# Side-chain changes in a minibinder against a DUF3617 family protein

The binder covers a surface where the target's helices lie beside an exposed β-strand, forming a hydrophobic patch bordered by charged residues. The target is a DUF3617 family protein from Pseudomonadota, and the binder has 77 residues. All structures and outcomes here are computed, not measured.

Target: MNRNRIHNMLAFCILAMTTQTGIAASNSIPEVSQVRGLLLSAIESKSGTADAWLVGPMAQKLRAETQAPDGTKVRATVSTVAEIRPGCKRLRLILAMPSHKMLTRNGTHEAFQMAYELNLCRDGQPPQVSSVGLEKTP

Starting binder: MSKEEIVKLALKYLRAMGKPIEPGIKFEFNPLNGNEKVEIIEIIDEDRVLAKVIDSDGNEEYFTIKLDDTEPDFDNF

Predicted starting complex, target first:
């Protein structure tokens, strides 16, 4: 998993962490210990996305609460649902453990996934500015 | 893992992201509840929040969650 540790998505990942940063699928997905930096990266990104392996205490807690084996990898991916205003987006965050199957209510076994939809502004201010009214009529 | 426990876990992660718990936050859990969706409805008071869970059939279930149960505890090893 630590193949090409080149930090190319790049500049922003360097600021947020001490481990490798990477791009593209198996080719150097960066590691992060905090999800907030990943969310902010998606806001700054031209693609509106960000992708990383979650490591450290947040990942450890997710494994413990879901009874996943130690070392189970946690993937964090962010995509943009909507632009609210410059520097503010409604984001979709997915925390997944692709290798940890859990029994669903439908009787199937599916990999764990927890998805959020939330508004976030890089400046910490609320998204409610003059253009907020347009967001209420999608 | 119960629906309430999953909601609490999701709220712990939200708070650890630096995002306050507030009405209108939505999340969903794929493997434990099928296509069930959760929405934070209101802050009842300084200690409690109301969450709604909607299953794929449209049935609604409400949980009152104590905010103390959502405190991030990721350094508890």
């Amino acid at each position: 998993m630590n193949r090409n540790r080149i930090h190319n998505m790049l500049a922003f990942c360097i600021l947020a962490m001490t481990t490798q940063t990477g791009i593209a699928a198996s080719n150097s997905i960066p590691e992060v210990s905090q999800v907030r930096g990943l969310l902010l990266s998606a806001i700054e990104s031209k693609s509106g996305t960000a992708d990383a392996w979650l490591v450290g205490p947040m990942a450890q807690k997710l494994r413990a609460e879901t009874q996943a084996p130690d070392g189970t990898k946690v993937r964090a991916t962010v995509s943009t649902v909507a632009e609210i205003r410059p520097g503010c987006k409604r984001l979709r965050l997915i925390l997944a453990m692709p290798s940890h199957k859990m029994l669903t209510r439908n009787g199937t076994h599916e990999a764990f996934q927890m998805a959020y939809e939330l508004n976030l502004c890089r400046d910490g201010q609320p998204p409610q500015v003059s253009s907020v009214g347009l967001e209420k009529t999608p | 893992m119960s629906k309430e426990e999953i909601v609490k876990l999701a709220l712990k992660y939200l708070r650890a992201m630096g995002k306050p718990i507030e009405p209108g936050i939505k999340f969903e859990f794929n493997p434990l509840n099928g296509n069930e969706k959760v929405e934070i409805i209101e802050i009842i008071d300084e200690d409690r929040v109301l969450a709604k869970v909607i299953d794929s059939d449209g049935n609604e279930e409400y949980f009152t969650i104590k905010l103390d149960d959502t405190e991030p505890d990721f350094d508890n090893f």

The binder's first helix lies across the patch, and its first strand pairs with target Q113, A115 and E117. Residues belong to the binder unless marked as the target's. Each variant is built from and compared with the working design, the best so far.

## A10M + I25V + D73L

Does A10M + I25V + D73L weaken or strengthen the modelled grip?

Prediction: It weakens it. Beforehand, A10 sits against target Y116, I25 grazes target E117, and D73 forms a salt bridge with target K61. The variant cannot be placed reliably, so crowding by methionine and loss of the bridge are only possible causes.

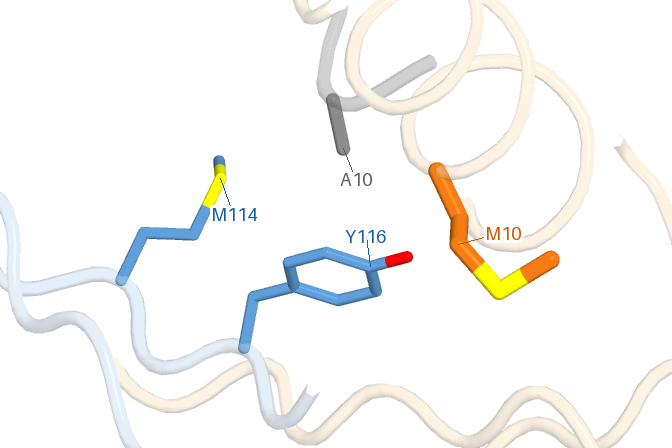
A10M beside target M114 and Y116, with the old side chain gray, the new one orange and target residues blue. These views use one predicted model apiece and draw its polar contacts as dashes; a bond that most other predictions lack is treated as absent in the text.

## N33Q

Would N33Q be expected to bind any differently from the working design?

Prediction: No, essentially no differently. The longer amide hydrogen-bonds to target R105, which asparagine only brushes, but packing lost at M1, Y13 and M17 may offset this.

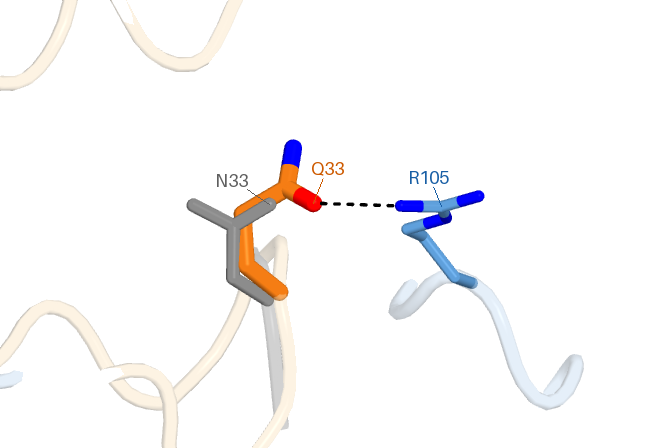
N33Q beside target R105.

## P31T + F74W

Is P31T + F74W worth keeping for predicted binding?

Prediction: No, binding declines. In the working design, P31 rests on target M102 and F74 on target P57, M58 and K61. No dependable pose emerges for the variant, leaving the cause unclear.

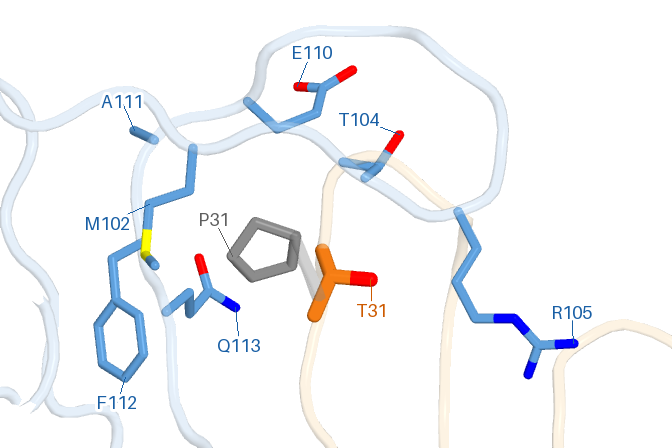
P31T near target M102, T104 and E110, with the variant overlaid on the earlier design's pose.

## K19G + N30K

Which way does K19G + N30K shift computed affinity?

Prediction: Upward, and this becomes the working design. Glycine gives up contacts with target L118 and N119, while K30 keeps the backbone hydrogen bond to target Q113. Elsewhere, Y13 gains a hydrogen bond to target E65, and K3 no longer sits near the like-charged target R105. These indirect shifts may explain the gain, though neither change is isolated.

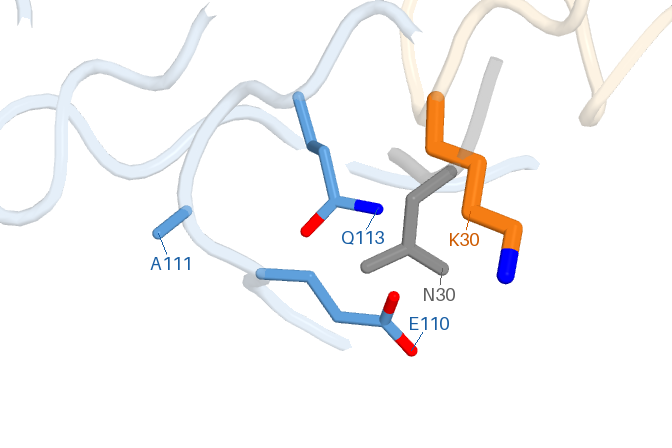
N30K beside target E110, A111 and Q113.

## A16G + F27M

Does A16G + F27M loosen or tighten the predicted hold?

Prediction: It tightens it, and both changes carry forward. Position 16 still grazes target M58, and flexible methionine replaces the ring against target Y116. A new salt bridge from K12 to target E65 suggests that the helix settles differently.

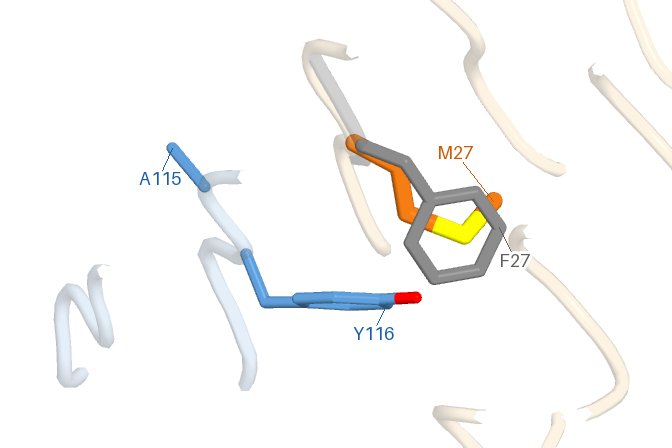
F27M beside target A115 and Y116.

## M17Y

Would M17Y alter how the binder is expected to bind?

Prediction: Yes, it binds more weakly. Methionine nestles among target V35, L93 and Y116. Tyrosine also reaches target M58 and L118, but Y13 loses its hydrogen bond to target E65. The rigid, polar-tipped ring may fit this hydrophobic pocket less well despite touching more of it.

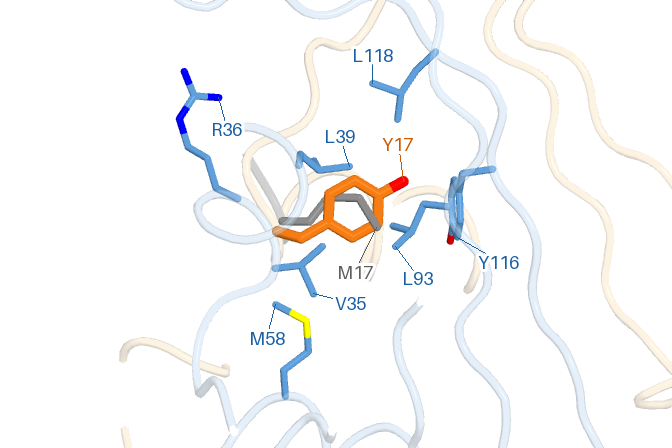
M17Y among target V35, M58, L93, Y116 and L118.

## P31L + S56Q + D73W

Would modelled binding justify adopting P31L + S56Q + D73W?

Prediction: No, binding declines sharply. Position 31 goes from brushing target L103 to resting on target F112, and position 56 makes no lasting contact. W73 lies against target K61 and E65, but the salt bridges from D73 and K12 to those residues vanish. Losing that charge network is a plausible cause.

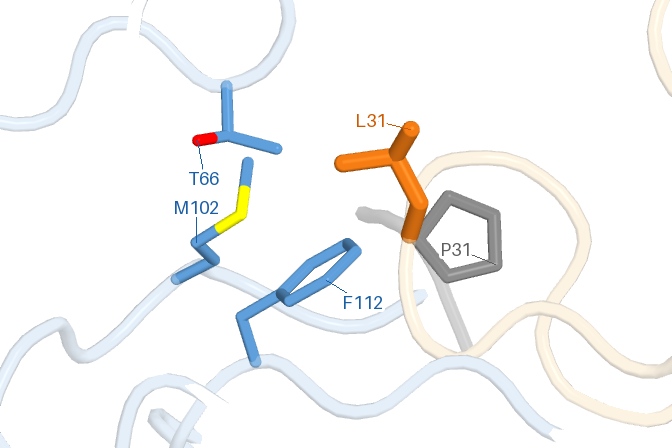
P31L beside target T66, M102 and F112.

## M17L + F77M

In which direction does M17L + F77M move predicted affinity?

Prediction: Neither; affinity is likely unchanged. Leucine, similar to methionine in size and hydrophobicity, retains target V35, L93 and Y116 and adds target M58. Position 77 loses only glancing contacts. Neither change is kept.

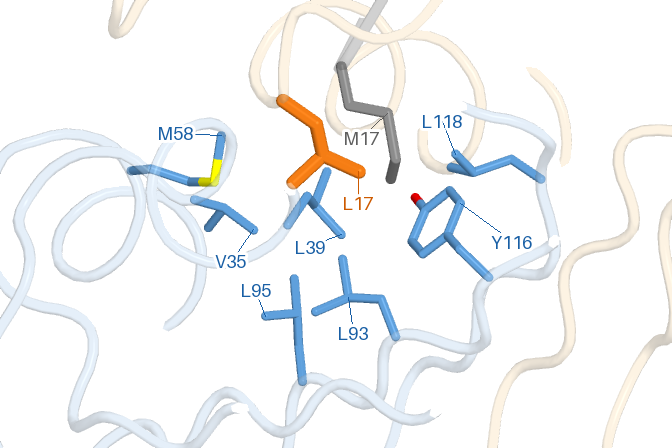
M17L among target V35, M58, L93 and Y116.

## K12R + D73L

Is the computed grip weaker or stronger with K12R + D73L?

Prediction: Much weaker. Arginine preserves the bridge to target E65, but leucine cannot pair with target K61 and instead meets target E65. A10 and Y13 also lose hydrogen bonds to target Y116 and L62, respectively. Removing the aspartate may unsettle the helix, although arginine could contribute.

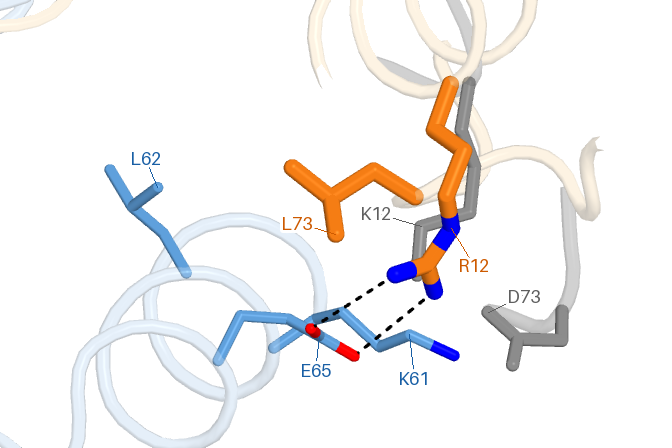
D73L and K12R near target K61, L62 and E65, with the old binder overlaid on the new pose.

## M17E + L32W

Would M17E + L32W make any difference to modelled binding?

Prediction: Yes, it is far weaker. Glutamate loses methionine's contacts with target L93 and Y116, probably because a charge is costly to bury there. W32 extends from target M102 onto target T66 and F112, but its own effect cannot be separated.

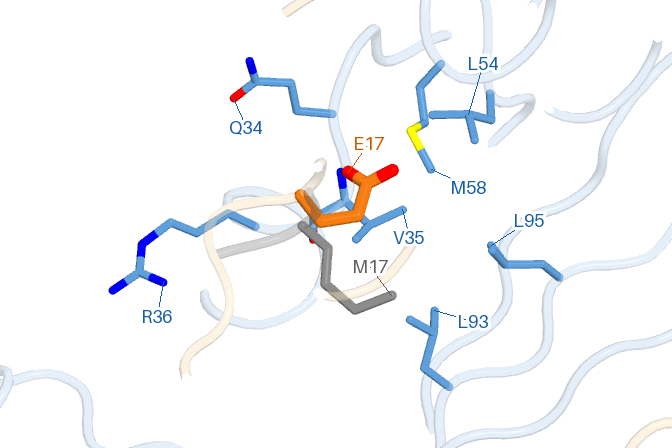
M17E among target V35, R36, M58 and L93.

## G19L

Judged by predicted binding, is G19L worth keeping?

Prediction: Yes, binding improves, and it joins the working design. Where glycine has no stable contact, leucine lies against target R36 and L39. This lone change probably helps by covering more nonpolar surface.

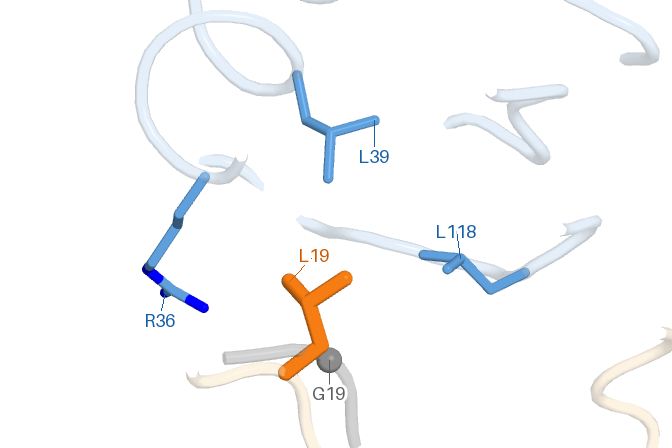
G19L beside target R36, L39 and L118.

## M17L + K26R

Which way is M17L + K26R expected to shift affinity?

Prediction: Downward. Leucine trades target L93 for target L95, and L19 loses contact with target R36. R26 keeps the backbone pairing with target E117 but brings its charge near target R90. Repulsion is plausible, since M17L is tolerated earlier, though in a design without L19.

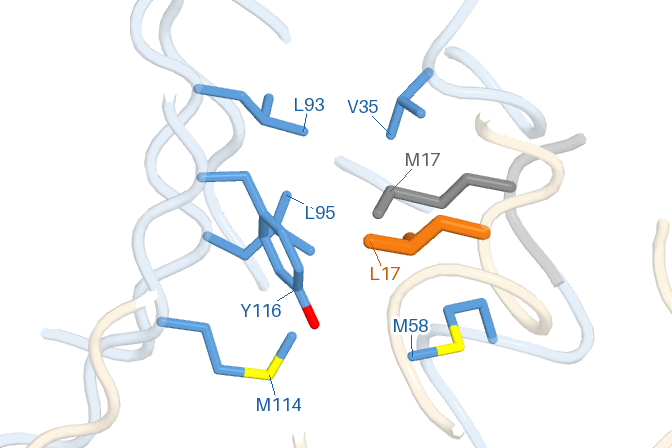
M17L among target V35, M58, L93, L95 and Y116.

## D75V + F77Y

Does D75V + F77Y strengthen or weaken the modelled hold?

Prediction: Neither, so the working design stands. Position 75 still skims target P57, and position 77 loses a faint contact with target Q34. Both appear peripheral.

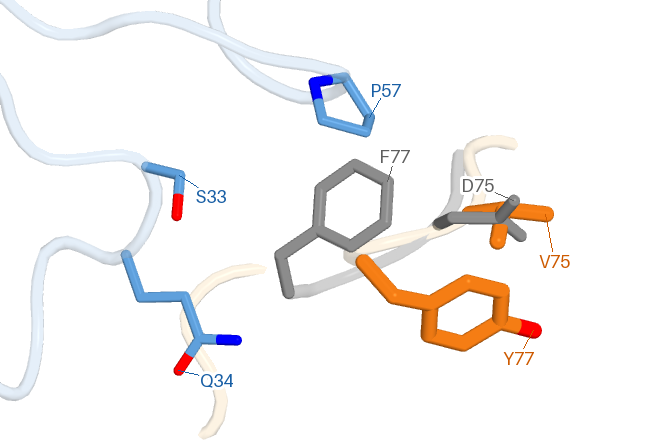
F77Y and D75V near target S33, Q34 and P57.

## A10G + K30R + D68K

Would A10G + K30R + D68K leave computed binding any different?

Prediction: Yes, stronger, and all three carry forward. R30 keeps the backbone bond to target Q113 and adds a salt bridge to target E110 that lysine lacks. G10 retains the backbone bond to target Y116, while position 68 stays off the interface. Arginine's reach is the likeliest explanation, but it is not tested alone.

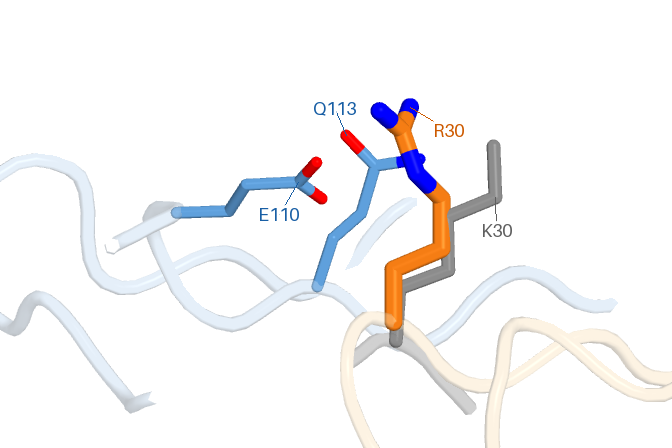
K30R beside target E110 and Q113.

## K26I + F74V + D75E

Is K26I + F74V + D75E worth adopting for expected binding?

Prediction: Not especially; binding barely changes, and the variant is set aside. I26 adds packing to its backbone pairing with target E117, while V74 gives up target P57, M58 and K61. Position 75 still grazes target P57. Gains and losses may cancel.

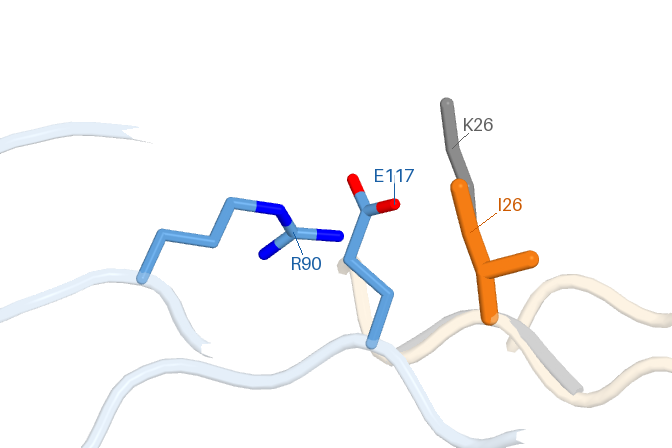
K26I beside target R90 and E117.

## I44Y

In which direction does I44Y move modelled affinity?

Prediction: Neither, and it is not kept. Neither side chain engages the target steadily, and a salt bridge appearing between E28 and target R92 brings no evident benefit.

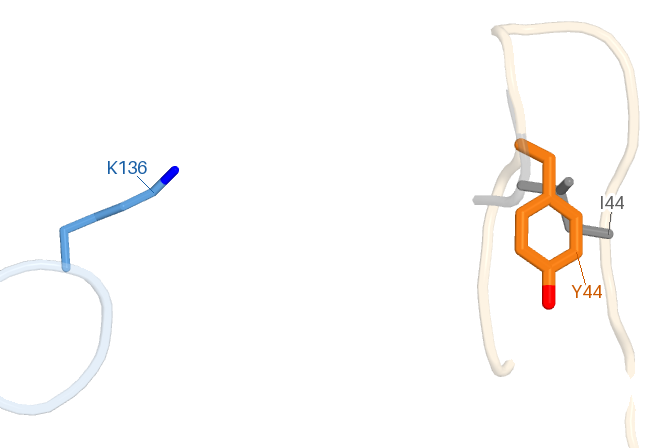
I44Y shown with target K136.

## The overall best design

The best design carries A10G + A16G + K19L + F27M + N30R + D68K relative to the start. It is predicted to bind far better than the start, with a confidently modelled interface.

Final binder: MSKEEIVKLGLKYLRGMGLPIEPGIKMEFRPLNGNEKVEIIEIIDEDRVLAKVIDSDGNEEYFTIKLKDTEPDFDNF

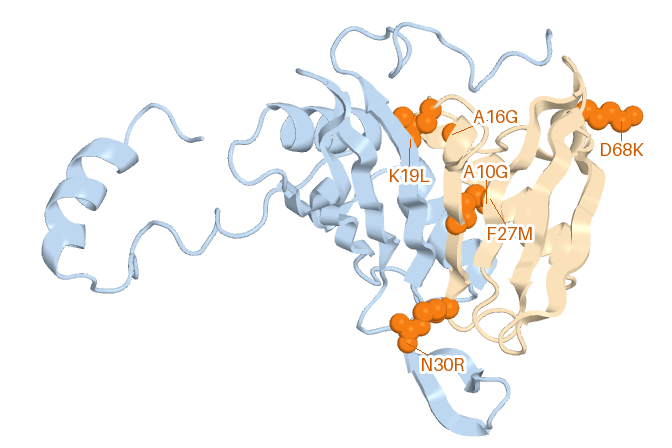
The final complex, with the target pale blue, the binder pale orange and side chains that differ from the start as orange spheres.

## What this target wants

The predictions favor a hydrophobic center: Y13 against target M58, L62 and M114, L14 and M27 against target Y116, and leucine at 19 against target R36 and L39. Position 17 suits methionine, with leucine tolerated in one setting. Glycines at 10 and 16 appear in improved variants, though never alone.

Alongside, residues 26, 28 and 30 pair through their backbones with the target's strand. At the rim, the predictions favor complementary charges: R30 with target E110, K12 with target E65, and D73 with target K61.

They disfavor tyrosine at 17 and, on the evidence of combined changes only, glutamate at 17, arginine at 26, and replacing P31 or D73. The changes tried at 33, 44, 75 and 77 offer little, so an added contact need not mean stronger predicted binding.